Editing a nanobody against a Rhodospirillales aldolase

The surface this nanobody covers is a helical patch, part hydrophobic and part charged, on an aldolase from Rhodospirillales. All the structures and effects on binding described here are computational predictions, not experimental measurements.

The target sequence, possibly one domain of the protein, is: MTVFDDREKAFEAKFHLDQEMEFKVRVRRDKLLGLWAADKMGISGDAARTYALSVVDVEFNGSDHDCGHKVLRDFGANGIAIGEDEIRHRMAVLMEIAREQIYEEMSTGSHGARPT

The starting nanobody is: QVQLVESGGGLVQAGDSLRLSCAASGRTISTYDMGWFRQALGKEREFVAVIGWSGDETYYTDSVKGRFTISRDNAKNTVYLQMNSLKPEDTAVYYCARLLWFLGGSGAPLDNVDYWGQGTQVTVSS

Folding the sequences together gives this model.
Amino acid sequence: MTVFDDREKAFEAKFHLDQEMEFKVRVRRDKLLGLWAADKMGISGDAARTYALSVVDVEFNGSDHDCGHKVLRDFGANGIAIGEDEIRHRMAVLMEIAREQIYEEMSTGSHGARPT
Amino acid sequence: QVQLVESGGGLVQAGDSLRLSCAASGRTISTYDMGWFRQALGKEREFVAVIGWSGDETYYTDSVKGRFTISRDNAKNTVYLQMNSLKPEDTAVYYCARLLWFLGGSGAPLDNVDYWGQGTQVTVSS
Repeated sequence: MTVFDDREKAFEAKFHLDQEMEFKVRVRRDKLLGLWAADKMGISGDAARTYALSVVDVEFNGSDHDCGHKVLRDFGANGIAIGEDEIRHRMAVLMEIAREQIYEEMSTGSHGARPT
Repeated sequence: QVQLVESGGGLVQAGDSLRLSCAASGRTISTYDMGWFRQALGKEREFVAVIGWSGDETYYTDSVKGRFTISRDNAKNTVYLQMNSLKPEDTAVYYCARLLWFLGGSGAPLDNVDYWGQGTQVTVSS
């Protein structure tokens, strides 16, 4: 195995890991967004978890592939006066949080939910 | 990574005021909802005050309304808790927290905290 072969294998492994990490981060962000949206609509318990899964599902199985548009539509249908700019702000914040959670889980085996 | 460091705690007399500061480092907190929580000896940590990322929305637990004020200075990456008319019942370790989000009228449950500060002791003697 040559130095070029080792470098190519390393790039391919990193690229695959990066894609797997980005997938996990997006799924986590979508779940968090769904839970946030459920809270705003007054949905709790199992129904909130089911709603969050439907937000994740739009990303991968819907024709729109935009979970932000789903949340915007659902807010409108439920009388929640939260517009697209605020939804996009929350999505950006939750993406950062999701990335931190996934990276911590990969290094420690759990996300820190307890006080420091 | 964000680190939250509280300061301004200490020993005071009932009726005194204190101002707590929470300095954030490593990342800006300007886009995040933030909160103050407290834990008295032998008790569960409880929400005290929360402030929205824009600064326009605040909410307080009933026992501190009218006495405590949460504020933020995004240019200094800092959140404050002004505590007036302190009572012995306010004795606790006070924690700054970065939130996933909060809801008006319910504050923030502990599960909505993603980063805690180190805590600062406030002791109010009668």

Numbering is sequential along each chain and follows no antibody scheme. Each variant is built on the working design, the best so far, and compared with it. Edits are always in the nanobody.

We begin in the CDR3 loop with Leu100 to Met. The leucine rests against the target's Ile97, and its backbone hydrogen bonds to the target's Arg90. The variant ranks far worse. The model cannot place it reliably, so there are no new contacts to explain why.

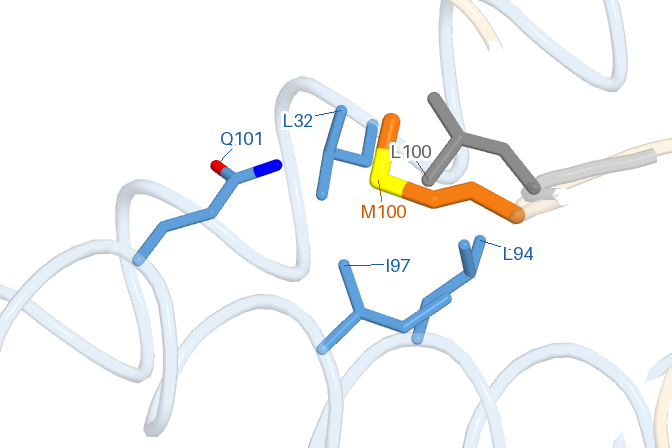
Leu100 to Met, laid onto the earlier pose near target Leu32, Leu94, Ile97 and Gln101, with the old side chain gray, the new one orange and target residues blue. Here and below, any dashes link polar atoms that lie close in one sampled model; the description keeps to bonds found in a majority of the models.

Now take Asp33 to Ser, Leu100 to Ile and Tyr115 to Asn together. Asp33, in CDR1, forms a salt bridge with the target's Arg90. Leu100 lies on target Ile97, and Tyr115, in CDR3, only grazes target Glu100. The calculation strongly disfavors the combination and finds no dependable pose. Serine cannot supply the charge for the salt bridge, but any of the edits could be responsible.

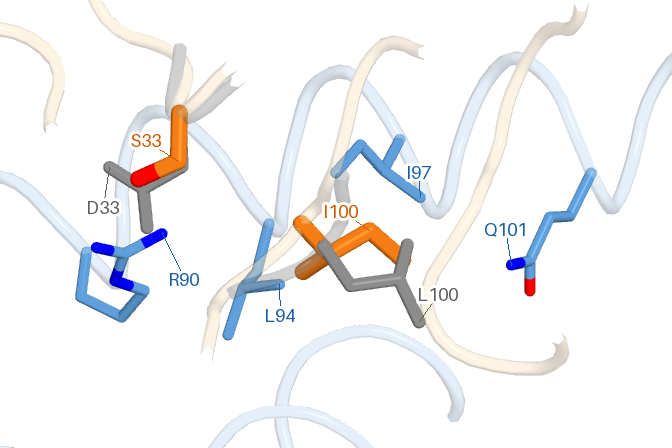
Leu100 to Ile and Asp33 to Ser, overlaid on the earlier pose beside target Arg90, Leu94, Ile97 and Gln101.

Asp114, in CDR3, sits close to the target's Glu100, acid next to acid. The edit Asp114 to Tyr is predicted to impair binding severely, and the docking becomes uncertain. Removing a repulsion is evidently not enough. Perhaps the ring is too bulky, or the aspartate helps shape the base of the loop.

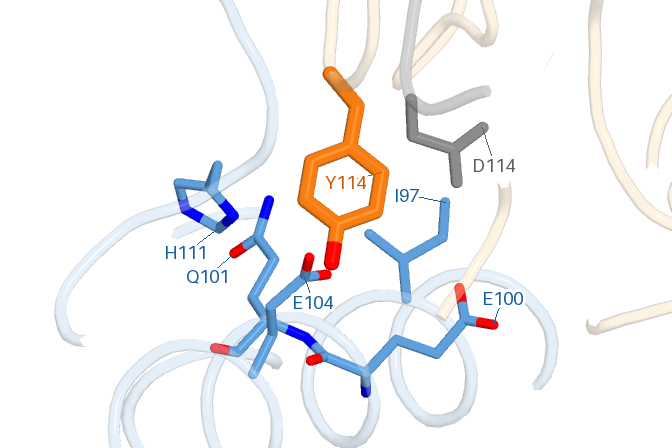
Asp114 to Tyr, with target Ile97, Glu100, Gln101, Glu104 and His111.

Next is Trp101 to Phe. This CDR3 tryptophan packs against the target's Leu35, Trp36 and Leu94 and hydrogen bonds to its Asp39. The variant ranks much lower, without a trustworthy pose. Phenylalanine is smaller and has no ring NH to donate, so it probably cannot cover the same site.

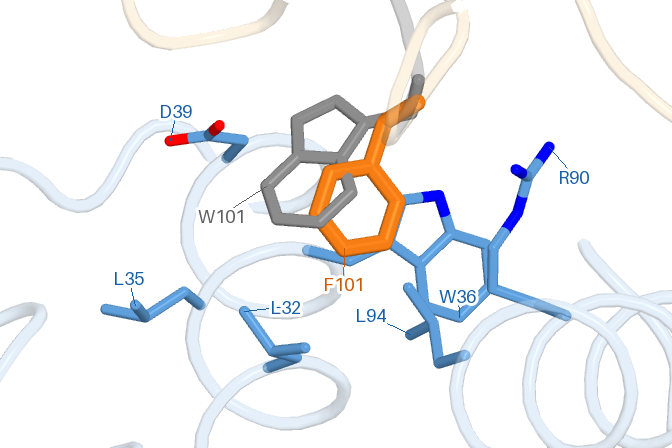
Trp101 to Phe, superimposed on the earlier pose among target Leu32, Leu35, Trp36, Asp39, Arg90 and Leu94.

Its neighbor Phe102 hardly reaches the target's Lys40. With Phe102 to Tyr, the design ranks worse. The backbone at 102 now hydrogen bonds to that lysine, so the contacts do not account for the decline.

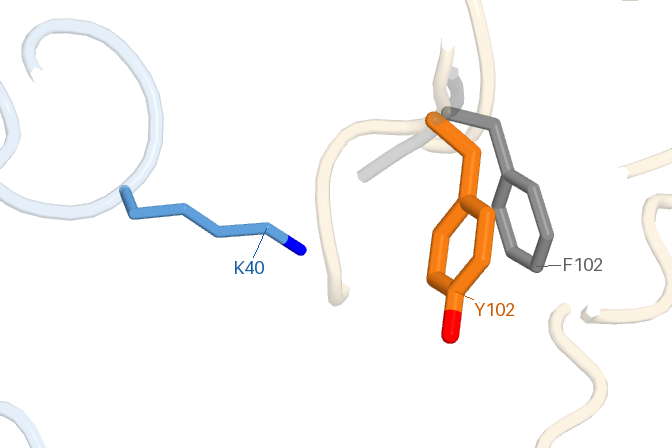
Phe102 to Tyr, beside target Lys40.

Another variant combines Asp33 to Asn, Phe102 to Met and Asp114 to Thr. The old residues are, respectively, the partner of target Arg90, the ring brushing target Lys40 and the acid near target Glu100. It ranks far lower, and no convincing complex emerges. The lost charge at 33 is again a suspect, though we cannot separate it from the other edits.

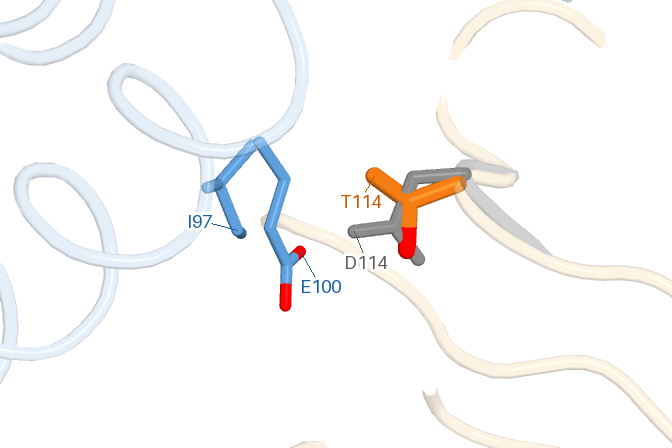
Asp114 to Thr, laid onto the earlier pose near target Ile97 and Glu100.

Consider Phe102 to Ile, replacing the same ring at the edge of target Lys40. This edit is predicted to improve binding greatly, and it enters the working design. The backbone of Ile102 hydrogen bonds to the target's Lys40, and that of the nanobody's Gly104 gains a bond to target Asp39. Tyrosine also made the lysine bond, so that alone cannot be the explanation. More likely, a compact branched side chain lets the loop settle against the helix in a way the rings do not.

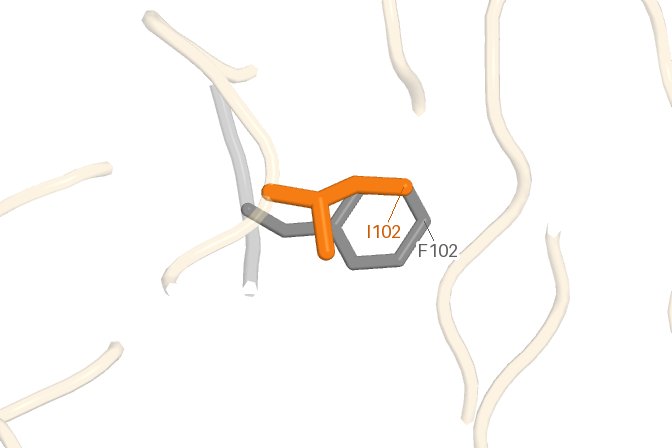
Phe102 to Ile, with no target residue near enough to be drawn.

We return to the residue that touches target Ile97 and Arg90, with Leu100 to Val. The calculation heavily disfavors it and leaves the pose unresolved. Valine is shorter and branches right next to the backbone, so it may fail to reach the hydrophobic surface.

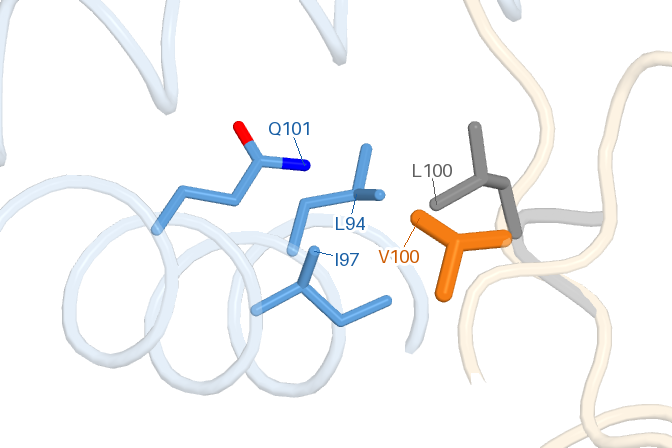
Leu100 to Val, overlaid on the earlier pose with target Leu94, Ile97 and Gln101.

In CDR1, Tyr32 lies across the target's Val93 and Ile97 and, in this working design, hydrogen bonds to its Glu96. Tyr32 to Met leaves the ranking essentially unchanged, and tyrosine stays. The methionine packs against target Val93 and Glu96, while the nanobody's Asp114 picks up a hydrogen bond to target Gln101. The gains and losses seem to balance.

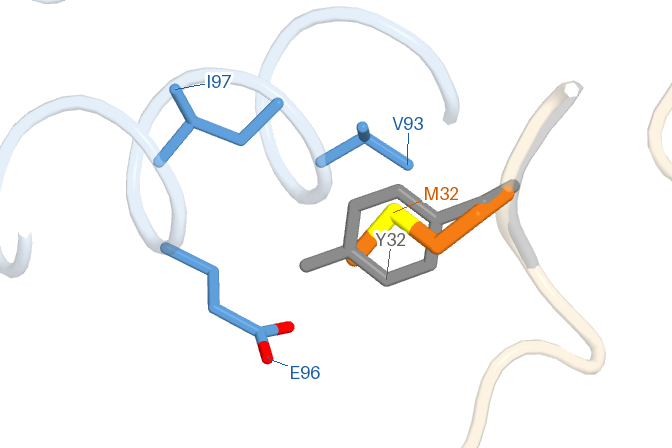
Tyr32 to Met, with target Val93, Glu96 and Ile97.

Gly104, in CDR3, meets the target's Asp39 through a backbone hydrogen bond. Gly104 to Phe ranks lower. The bond survives, the ring rests on the same aspartate, and the nanobody's Tyr115 now packs on target Glu100. The added contacts do not explain the result; the loop may need glycine's flexibility, or the ring may be a poor neighbor for a carboxylate.

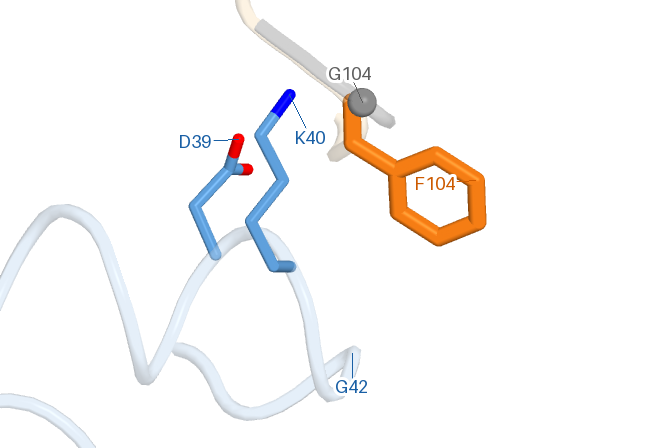
Gly104 to Phe, near target Asp39, Lys40 and Gly42.

Three CDR3 edits now come together: Arg98 to Leu, Trp101 to Tyr and Leu103 to Trp. Arg98 makes a salt bridge with the target's Glu100, Trp101 covers target Leu35, Trp36 and Leu94, and Leu103 skims target Asp39. Predicted binding is badly impaired, and the model settles on no reliable arrangement. Giving up a charge pair and shrinking the large ring are both plausible causes.

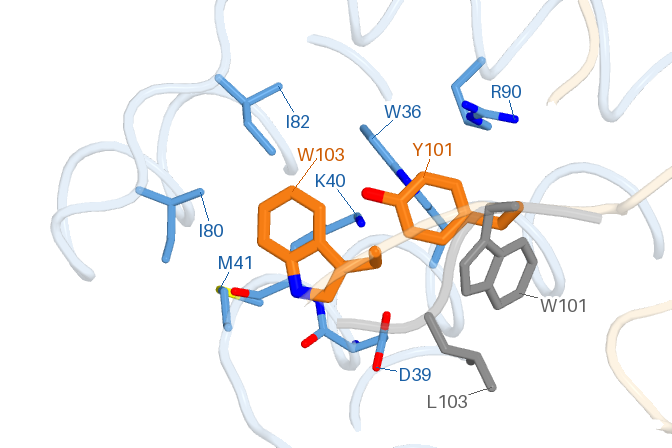
Trp101 to Tyr and Leu103 to Trp, laid onto the earlier pose with target Trp36, Asp39, Lys40, Met41, Ile80, Ile82 and Arg90.

Leu100 to Met comes up again, now with Ile102 in place and the leucine still contacting target Ile97 and Arg90. This time the variant ranks better and becomes the working design. Methionine keeps both contacts and also reaches the target's Leu32, as a longer, flexible chain might. The two backgrounds differ only at 102, which suggests that methionine helps once the loop is suitably seated. One result need not settle the value of an edit.

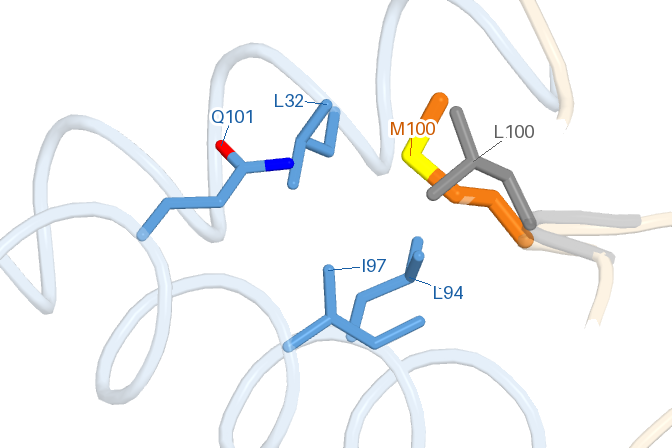
Leu100 to Met, with target Leu32, Leu94, Ile97 and Gln101.

Next come Thr31 to Pro in CDR1, and Leu103 to Thr and Gly105 to Asn in CDR3. Thr31 packs on the target's His89 and bonds to it through the backbone. At this stage Leu103 leans on target Asp39, and the backbone of Gly105 hydrogen bonds to it. The calculation favors the set, and all three edits are carried forward.

Pro31 keeps the backbone bond without the packing, Thr103 scarcely touches Asp39, and Asn105 has no lasting target contact. Elsewhere the nanobody's Trp101 gains target Leu32, while its Tyr32 loses the bond to target Glu96. Proline may stiffen CDR1, and polar residues may suit the exposed part of CDR3, but the contacts say little and no single edit can take the credit.

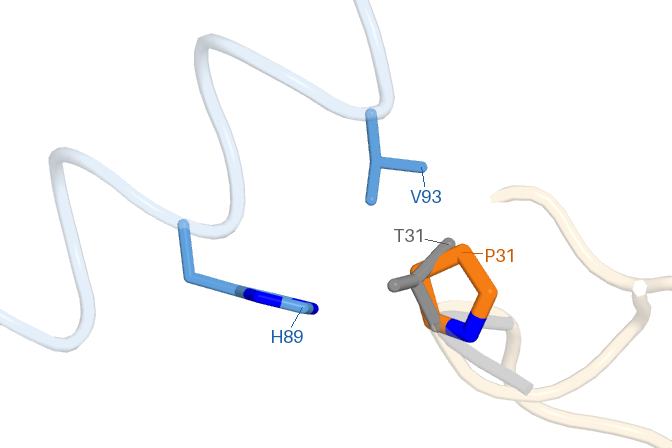
Thr31 to Pro, beside target His89 and Val93.

Now we have Pro31 to Val, Tyr32 to Ile and Trp101 to Phe. The proline bonds to target His89 through its backbone, the tyrosine covers target Val93 and Ile97, and the tryptophan spans target Leu32, Leu35, Trp36 and Leu94. This variant ranks far worse. Val31 keeps the bond and adds packing on His89 and Val93, but Ile32 makes no stable contact and Phe101 retains only Leu35 and Trp36. The lost aromatic coverage probably outweighs the gain.

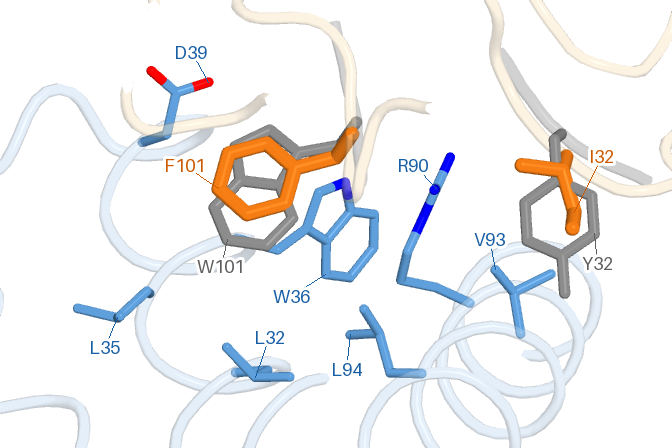
Trp101 to Phe and Tyr32 to Ile, with target Leu32, Leu35, Trp36, Asp39, Arg90, Val93 and Leu94.

Trp101 to Phe on its own replaces that same broadly packed ring. It is disfavored, though less than in the starting design. Phenylalanine touches the target's Leu35, Trp36 and Arg90 but lets go of its Leu32 and Leu94. The nanobody's Glu57 gains a salt bridge to target Lys40, while Ile102 loses its bond there and Tyr115 leaves target Glu100. The smaller ring appears to underfill the site and shift the loop.

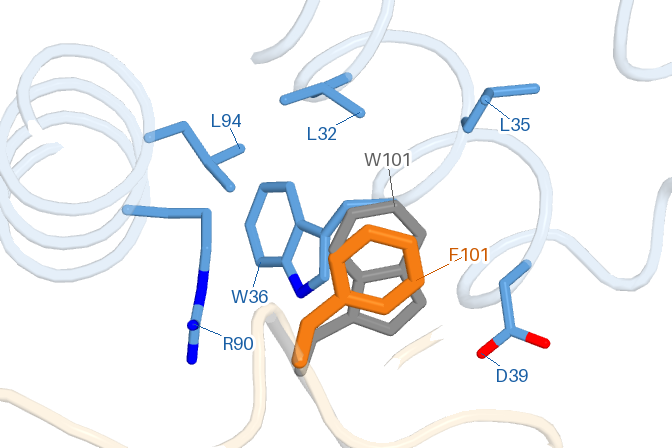
Trp101 to Phe, among target Leu32, Leu35, Trp36, Asp39, Arg90 and Leu94.

Tyr32 to Leu changes the residue lying over target Val93 and Ile97. The ranking drops a long way. Leucine holds only Val93. The nanobody's Ile29 and Asp114 gain contacts with target Glu96 and Gln101, respectively, but Arg27 loses its salt bridge to Glu96 and Tyr115 its packing on target Glu100. Methionine also gave up Ile97 at little cost, so the trouble may be leucine's shorter, branched shape and the rearrangement around it.

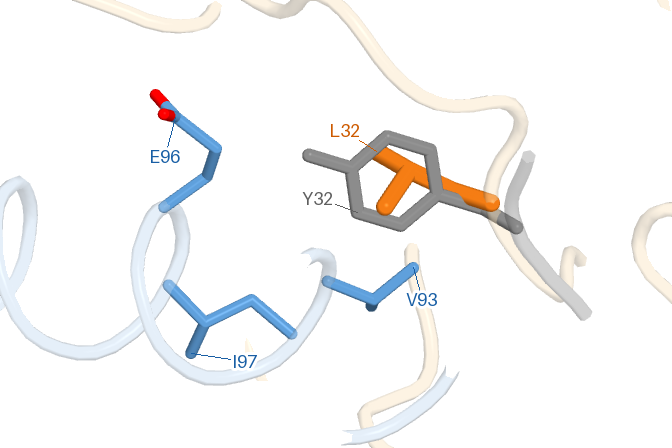
Tyr32 to Leu, with target Val93, Glu96 and Ile97.

Take Arg98 to Ser, Ile102 to Thr and Ser106 to Thr, all in CDR3. Arg98 pairs with the target's Glu100, the backbone of Ile102 bonds to target Lys40, and Ser106 has no persistent contact. The calculation ranks this much lower and cannot position it with confidence. The missing salt bridge is a reasonable suspect, as is the polar side chain at 102, but neither is isolated.

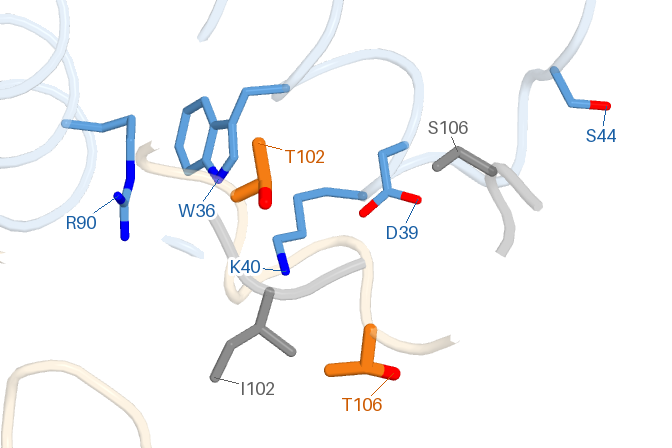
Ile102 to Thr and Ser106 to Thr, laid onto the earlier pose with target Trp36, Asp39, Lys40, Ser44 and Arg90.

The best design overall therefore carries Thr31 to Pro, Leu100 to Met, Phe102 to Ile, Leu103 to Thr and Gly105 to Asn. It ranks far better than the start, and its interface is predicted with confidence.

Its sequence is: QVQLVESGGGLVQAGDSLRLSCAASGRTISPYDMGWFRQALGKEREFVAVIGWSGDETYYTDSVKGRFTISRDNAKNTVYLQMNSLKPEDTAVYYCARLMWITGNSGAPLDNVDYWGQGTQVTVSS

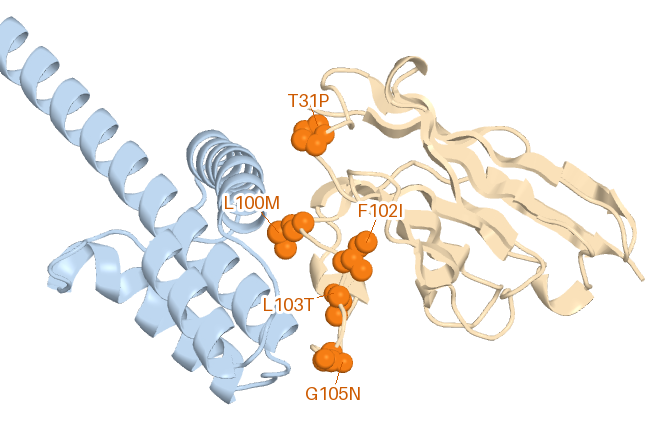
The whole final complex, with the target pale blue, the nanobody pale orange and side chains that differ from the start as orange spheres.

What does this target want? The predictions favor broad hydrophobic coverage of its Leu32, Leu35, Trp36 and Leu94 by tryptophan at nanobody position 101. At 102 they favor compact isoleucine and, with that in place, methionine at 100 to span target Leu32 and Ile97. Glycine is preferred to phenylalanine at 104, and the backbone of this loop hydrogen bonds to target Asp39, Lys40 and Arg90. In CDR1, tyrosine at 32 covers target Val93 and Ile97, with methionine a tolerated alternative, and the backbone at 31 holds target His89.

Around that core, the favored design matches charges: nanobody Asp33 with target Arg90, Arg98 with target Glu100, and Arg27 with target Glu96 and Glu100. Replacing Asp33 or Arg98 always ranks poorly, though both are only changed alongside other edits. The calculations argue against a smaller ring at 101, an aromatic at 102, valine at 100, leucine at 32, and tyrosine at 114, even though it removes a repulsion.